Reshaping an antibody Fv against a phasin helical surface

The binder covers a helical surface of a phasin family protein from Rhodobacterales, in a sequence that may represent just one domain. Acidic and basic side chains lie along this surface, mixed with small polar residues and a few hydrophobic ones.

Target: MGRSKTDTGAGSATATTMAGGPEAMRAWQAVFSESTRFISDRLQQDLETQKAMLACKTPAELLQVQAEFYKTAMDQYAKEAAHLYELMSKATESSLKQAGTAFSRGYDDVPL

Starting Fv: VH: EVKLQESGPSLVKPSQTLSLTCSVTGDSITYGRWSWIRQFPGNRLEYMGFVQYARYAEYNPSLKSRISITRDTSKNQYYLDLNSVTTEDTAVYYCANNRLEYWGQGTTVTVSS VL: DIELTQSPATLSVTPGNSVSISCRASQSVELLLGIHLLFWYQQKSHESPRLLIKYANELESGIPSRFSGSGSGTDFTLSINSVETEDLAVYFCQQSYDDPWTFGGGTKLEIK

The two are predicted to dock like this:
Amino acid sequence: MGRSKTDTGAGSATATTMAGGPEAMRAWQAVFSESTRFISDRLQQDLETQKAMLACKTPAELLQVQAEFYKTAMDQYAKEAAHLYELMSKATESSLKQAGTAFSRGYDDVPL
Amino acid sequence: EVKLQESGPSLVKPSQTLSLTCSVTGDSITYGRWSWIRQFPGNRLEYMGFVQYARYAEYNPSLKSRISITRDTSKNQYYLDLNSVTTEDTAVYYCANNRLEYWGQGTTVTVSS
Amino acid sequence: DIELTQSPATLSVTPGNSVSISCRASQSVELLLGIHLLFWYQQKSHESPRLLIKYANELESGIPSRFSGSGSGTDFTLSINSVETEDLAVYFCQQSYDDPWTFGGGTKLEIK
């Protein structure tokens, strides 16, 4: 092909970047999978905590269950936020890498 | 990395109490549910029960009158007590974390006169 | 109690072939929106059970991709594509939907 695969130049390179290549797609799939896992884990723990709260016989027991629940949840949300940030950063870097590659090819082929 | 290790006697006489300790490293037992599971000869697994929070525990109904699971957060250990054992309680006993993701190596307990 | 029925009890296979192991629950183990509290474990001789599959279909970190899980509601399947000799083990399903948590009776995989 004498013309670039990106006959629309910047538009084609941008579309490839935004849709992502195989590397970028796998990176965003990792973000989705981790998010689903975390939601599933949190939902199960929330339901287990509801059972524990219903089993409480005194206000002191209830407060203790709530305190331990909150400490666990806060720790898990903090760790998950850091984990997701790392995964999203990798996905963003993969998307930008694909954009740079596609843009460079399209740019080189586009007549000025 | 979470590690669990069972300890206790390998031989217990009928009618006595089986007492086991699970020592946990790499995570705090203060949070989440901490489980005991046993495996009979022939591979059948039975979930025995758990401890969660300061004193909340639930037990398999098949064991409810004989079993107690407690914890000591200062030692990061939790315990199994099974009363009035019989030869049918001969099994490998495991401790495991909240999601049964990490298991101890197991300890074989034989109940025999 | 939720009863988990595994079949077959014993399975013999030549390395390189694929197998499937069934787990049927006496009631649904679906928590929410396709999230199933059904788990698969591998136990090799003289070892503790090892988690393979979470939430019916999520591969645990570090587990070979030849393992996969599927199913919904009450019917679940563990699949092993291209069985290897190190896959000699007993396989268990386990539910965390309702207390007491229960295990399937196990499926012994033998390598011919």

Binder residues carry HC for the heavy chain or LC for the light chain, and unprefixed residues belong to the target. Numbering runs sequentially along each chain and follows no antibody scheme. However believable they look, all structures and binding effects here are computed, not measured. Each variant is built from the running best and compared with it.

Variant 1. HC Y53F together with HC R99N is predicted to diminish binding. In the starting design, HC Y53 in CDR-H2 hydrogen-bonds to T49 and rests against A52, V65 and E68, while HC R99 in CDR-H3 forms a salt bridge with D41, close to the like-charged R37. Phenylalanine lacks the hydroxyl and asparagine lacks the charge, so either loss could matter. The variant cannot be placed reliably on the target, and neither change is kept.

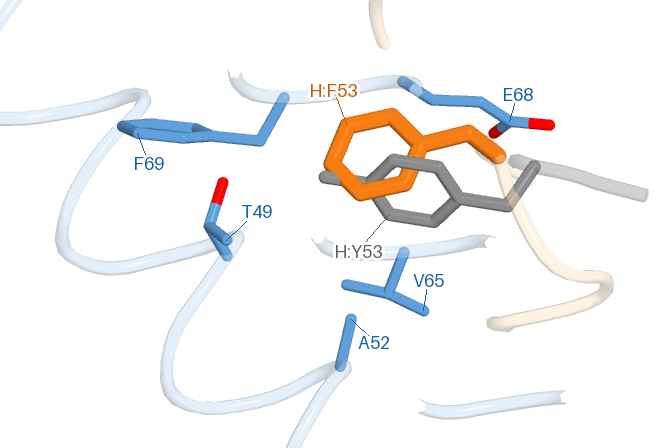
HC Y53F near target T49, A52, V65, E68 and F69, with the old side chain gray, the new one orange and target residues blue. These views use one predicted model apiece and draw its polar contacts as dashes; some don't hold up in repeat predictions, and the text doesn't count them.

Variant 2. With HC R33L alone, the design ranks lower. This CDR-H1 arginine only grazes E48, so direct contact explains little, and the model offers no dependable pose for the leucine. A positive charge may be useful near that glutamate even without a close pairing. The starting design remains the running best.

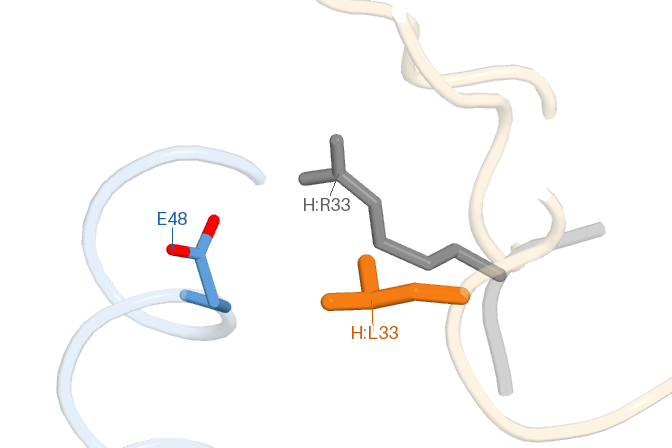
HC R33L beside target E48.

Variant 3. LC I35V and LC N57D are made together, and the modelled interaction gets stronger. In CDR-L1, the isoleucine touched only S40, whereas the smaller valine nestles against T36, R37 and S40. In CDR-L2, an asparagine with no lasting contact becomes an aspartate that pairs with R37. Elsewhere, HC T30 gains contact with E68 and LC L31 with Q44, while HC A54 loses Q64. Closer fit and charge pairing are both plausible causes, and this variant cannot separate them. Both changes enter the running best.

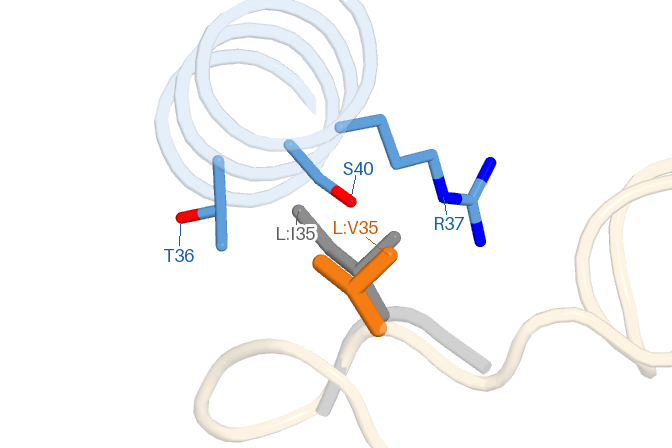
LC I35V with target T36, R37 and S40, the old binder superimposed on the new pose.

Variant 4. Combining HC R33Q with LC Y55E is predicted to diminish binding sharply. In the running best, HC R33 now makes a salt bridge with E48, and LC Y55 in CDR-L2 lies against R37 while hydrogen-bonding to D41. No trustworthy pose emerges for the variant. Glutamine gives up a charge pair, and glutamate replaces a hydrogen-bond donor with a negative charge near D41. Either could be responsible, and both are dropped.

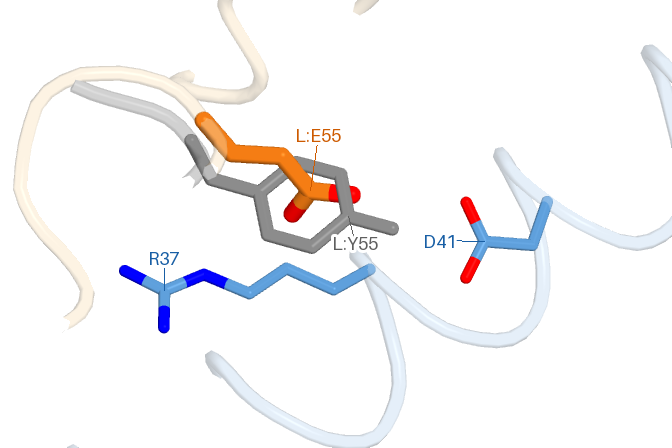
LC Y55E with target R37 and D41, the variant superimposed on the earlier design's pose.

Variant 5. The single change LC L32H ranks far lower. The leucine, in CDR-L1, sits against T36, I39 and S40, and with histidine the binding geometry becomes uncertain. A flat, polar ring is probably a poor substitute for a branched hydrocarbon beside I39. The leucine stays.

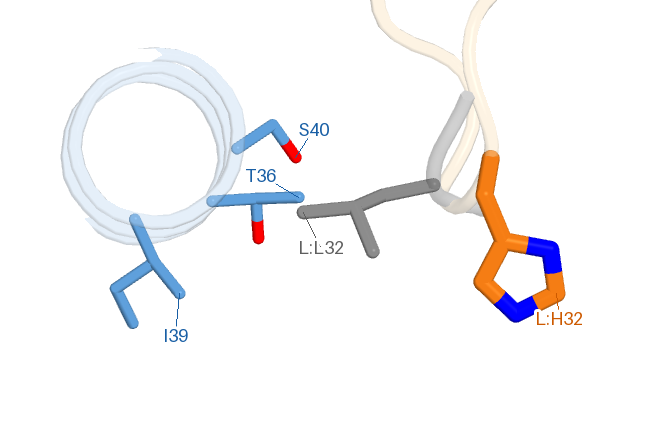
LC L32H among target T36, I39 and S40.

Variant 6. On introducing HC R99P, the modelled interaction gets much weaker. Proline cannot reproduce the arginine's salt bridge with D41, and its ring may also distort the short CDR-H3. The model finds no convincing placement. Asparagine in variant 1 removed the same charge, which supports the inference that D41 needs a positive partner here. The arginine is retained.

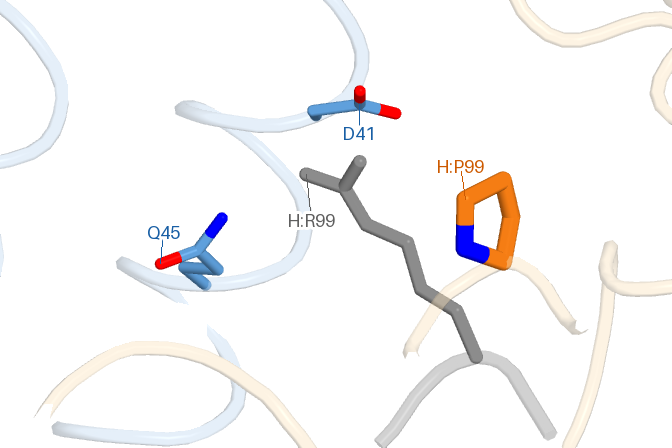
HC R99P near target D41 and Q45.

Variant 7. LC L37F is predicted to boost binding. The CDR-L1 leucine merely brushed S40 and Q44, but phenylalanine packs against both and against D41. Nearby, LC L33 gains contact with T36 and LC Y97 gains a backbone hydrogen bond to Q44, although LC L31 loses S40 and LC L32 loses I39. The larger ring seems to fill spare room, showing how polar residues can also offer a packing surface. This becomes the running best.

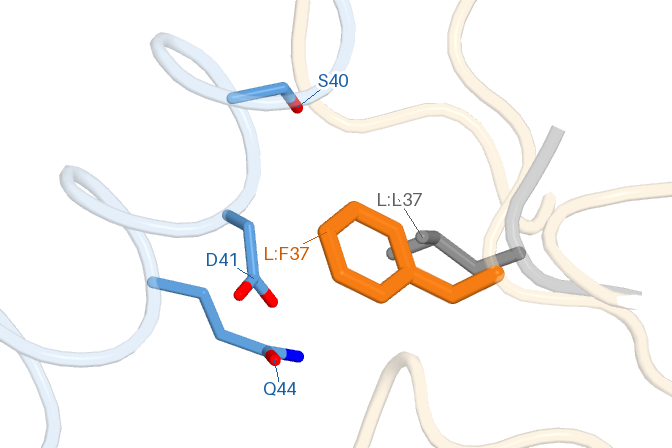
LC L37F with target S40, D41 and Q44.

Variant 8. With only LC Y55N changed, the design ranks far lower. The tyrosine provided both a ring against R37 and a hydrogen bond to D41, and without it there is no reliable pose. Asparagine can donate hydrogen bonds, but is probably too short to reach D41 and too small to cover R37. The running best keeps its tyrosine.

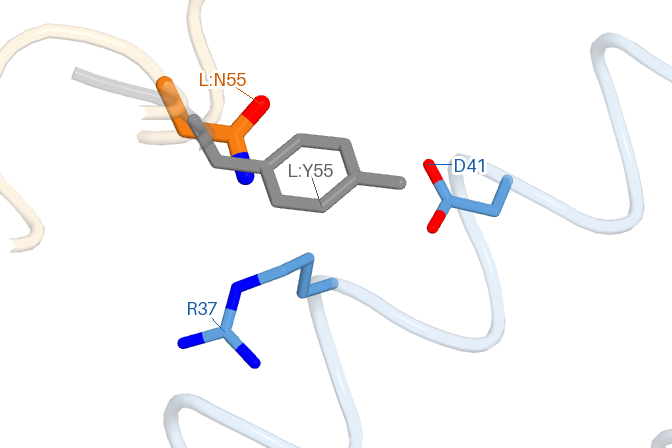
LC Y55N near target R37 and D41.

Variant 9. LC Y97L leaves predicted binding about the same. The CDR-L3 tyrosine had a backbone hydrogen bond to Q44, which the leucine only skims. Meanwhile, LC L32 trades its packing on S40 for a backbone hydrogen bond there and contact with L43, and LC L33 reaches I39. These gains may offset the loss, and the aromatic ring itself appears dispensable. With no advantage, the change is not adopted.

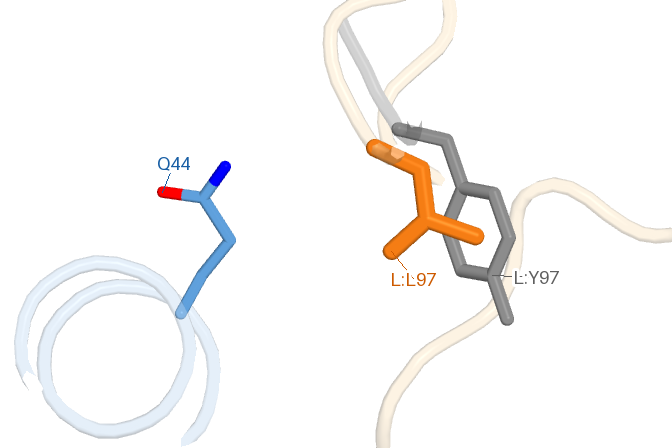
LC Y97L beside target Q44.

Variant 10. When HC Y53F is paired with LC Y55S, the modelled interaction becomes much weaker. HC Y53 had been hydrogen-bonded to T49 and packed among T49, A52, V65 and E68, while LC Y55 engaged R37 and D41. The variant's position on the target is unresolved. Given variant 8, shortening LC Y55 could account for the drop by itself, so the cost of the missing heavy-chain hydroxyl is unknown. Both changes are discarded.

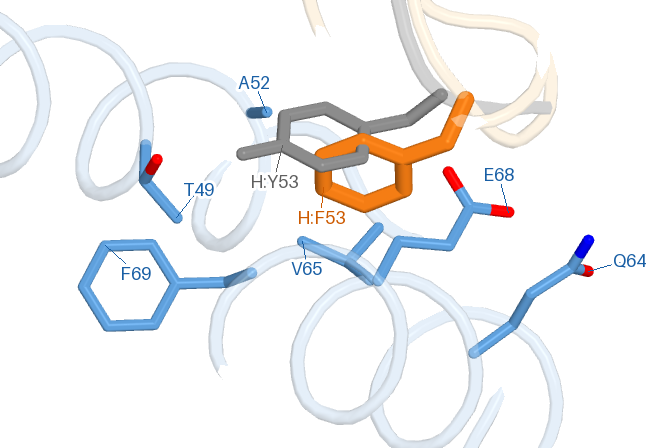
HC Y53F with target T49, A52, Q64, V65, E68 and F69, the variant superimposed on the earlier design's pose.

Variant 11. HC A57T plus LC F37L ranks far lower. The light-chain change undoes variant 7, removing the ring that lay on S40, D41 and Q44, and no dependable pose is found. That reversal probably explains part of the drop. HC A57, in CDR-H2, had no persistent target contact, so contacts cannot tell us what threonine does there. The running best is unchanged.

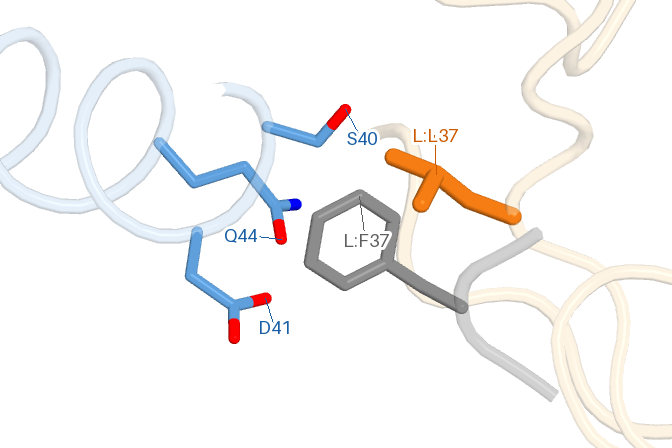
LC F37L with target S40, D41 and Q44.

Variant 12. A large loss of binding is predicted for HC Y56D with LC L33Q. HC Y56 in CDR-H2 covered K51, A52 and A55, and LC L33 in CDR-L1 touched T36. The variant has no well-defined placement. Aspartate might attract K51, but it would be a poor cover for two alanines, and glutamine makes the other contact more polar. Their effects cannot be separated, and neither goes forward.

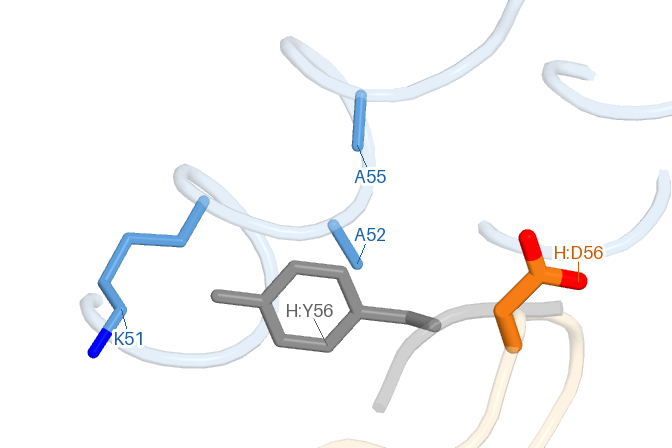
HC Y56D near target K51, A52 and A55.

Variant 13. HC T30Y accompanies LC Y55N, and the modelled interaction is much weaker. HC T30 in CDR-H1 rested on E68, and LC Y55 held R37 and D41, but the new contacts cannot be established. Since LC Y55N alone caused a large drop, we learn only that the bulkier HC Y30 does not rescue it. Both are set aside.

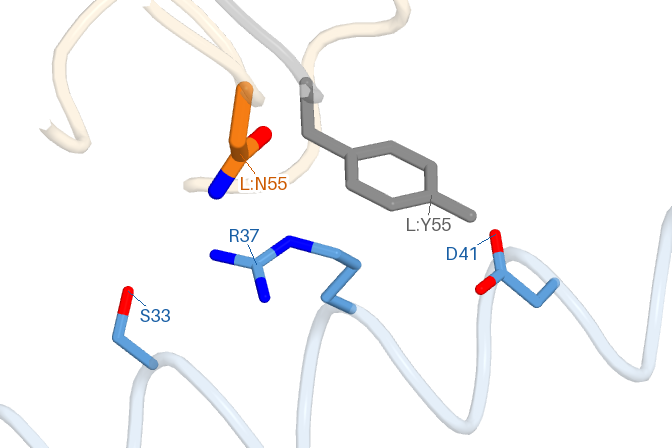
LC Y55N near target S33, R37 and D41.

Variant 14. Together, HC Q52F and LC E58D are predicted to boost binding. The CDR-H2 glutamine hardly reached E48, whereas phenylalanine spreads over E48, T49 and A52. In CDR-L2, the shorter aspartate makes a salt bridge with R37 that the glutamate lacked, though it remains near the like-charged E34. HC Y53 leaves A52 and shifts its hydrogen bond from T49 to T72, and HC Y31 moves from E68 to D75. Added packing, a better-placed charge or both may explain the gain. The pair joins the running best.

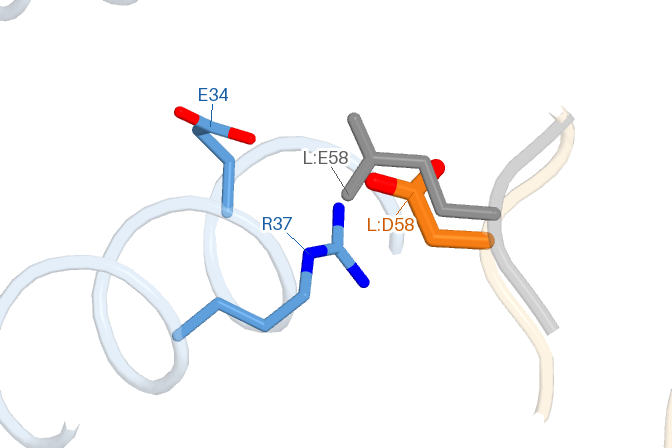
LC E58D with target E34 and R37.

Variant 15. The combination of HC Y53H and LC L33P ranks far lower. Histidine keeps the tyrosine's contacts with V65, E68 and F69, but loses T49 and T72, including the hydrogen bond. Proline scarcely meets T36, where leucine had packed on both T36 and I39. HC Y31, LC L31 and LC L32 pick up some contacts, while HC Y31 loses D75. Both replacements seem to lack the necessary reach, though either might dominate, and neither is kept.

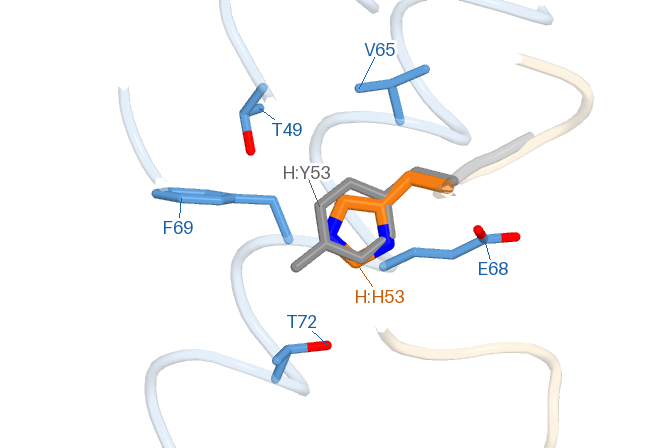
HC Y53H with target T49, V65, E68, F69 and T72.

The best design overall is variant 14, carrying HC Q52F and LC I35V, L37F, N57D and E58D. It ranks far higher than the start, and its interface is predicted with confidence.

Final Fv: VH: EVKLQESGPSLVKPSQTLSLTCSVTGDSITYGRWSWIRQFPGNRLEYMGFVFYARYAEYNPSLKSRISITRDTSKNQYYLDLNSVTTEDTAVYYCANNRLEYWGQGTTVTVSS VL: DIELTQSPATLSVTPGNSVSISCRASQSVELLLGVHFLFWYQQKSHESPRLLIKYADDLESGIPSRFSGSGSGTDFTLSINSVETEDLAVYFCQQSYDDPWTFGGGTKLEIK

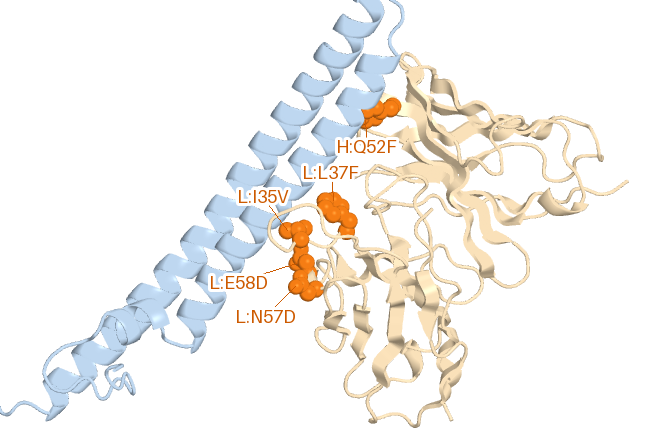
The final complex, with the target pale blue, the binder pale orange and side chains that differ from the start shown as orange spheres.

For this target, the predictions favor aromatic rings laid along the helices, supported by matching charges. Single changes give the clearest evidence: phenylalanine at LC 37 over S40, D41 and Q44, tyrosine at LC 55 against R37 and D41, leucine at LC 32, and arginines at HC 33 and HC 99 facing E48 and D41.

Combined changes suggest, less firmly, keeping HC F52, HC Y53 and HC Y56 across the surface from E48 to T72, with LC L33 and LC V35 near T36. They also favor an aspartate near R37, where LC D58 holds the final salt bridge in place of LC D57. The final model further pairs HC R71 with E68, and HC E58 and LC D99 with K51, although none of these was varied. The predictions argue against neutralizing HC R33 or HC R99, shortening LC Y55, and putting polar residues or proline in place of the contacting CDR-L1 leucines.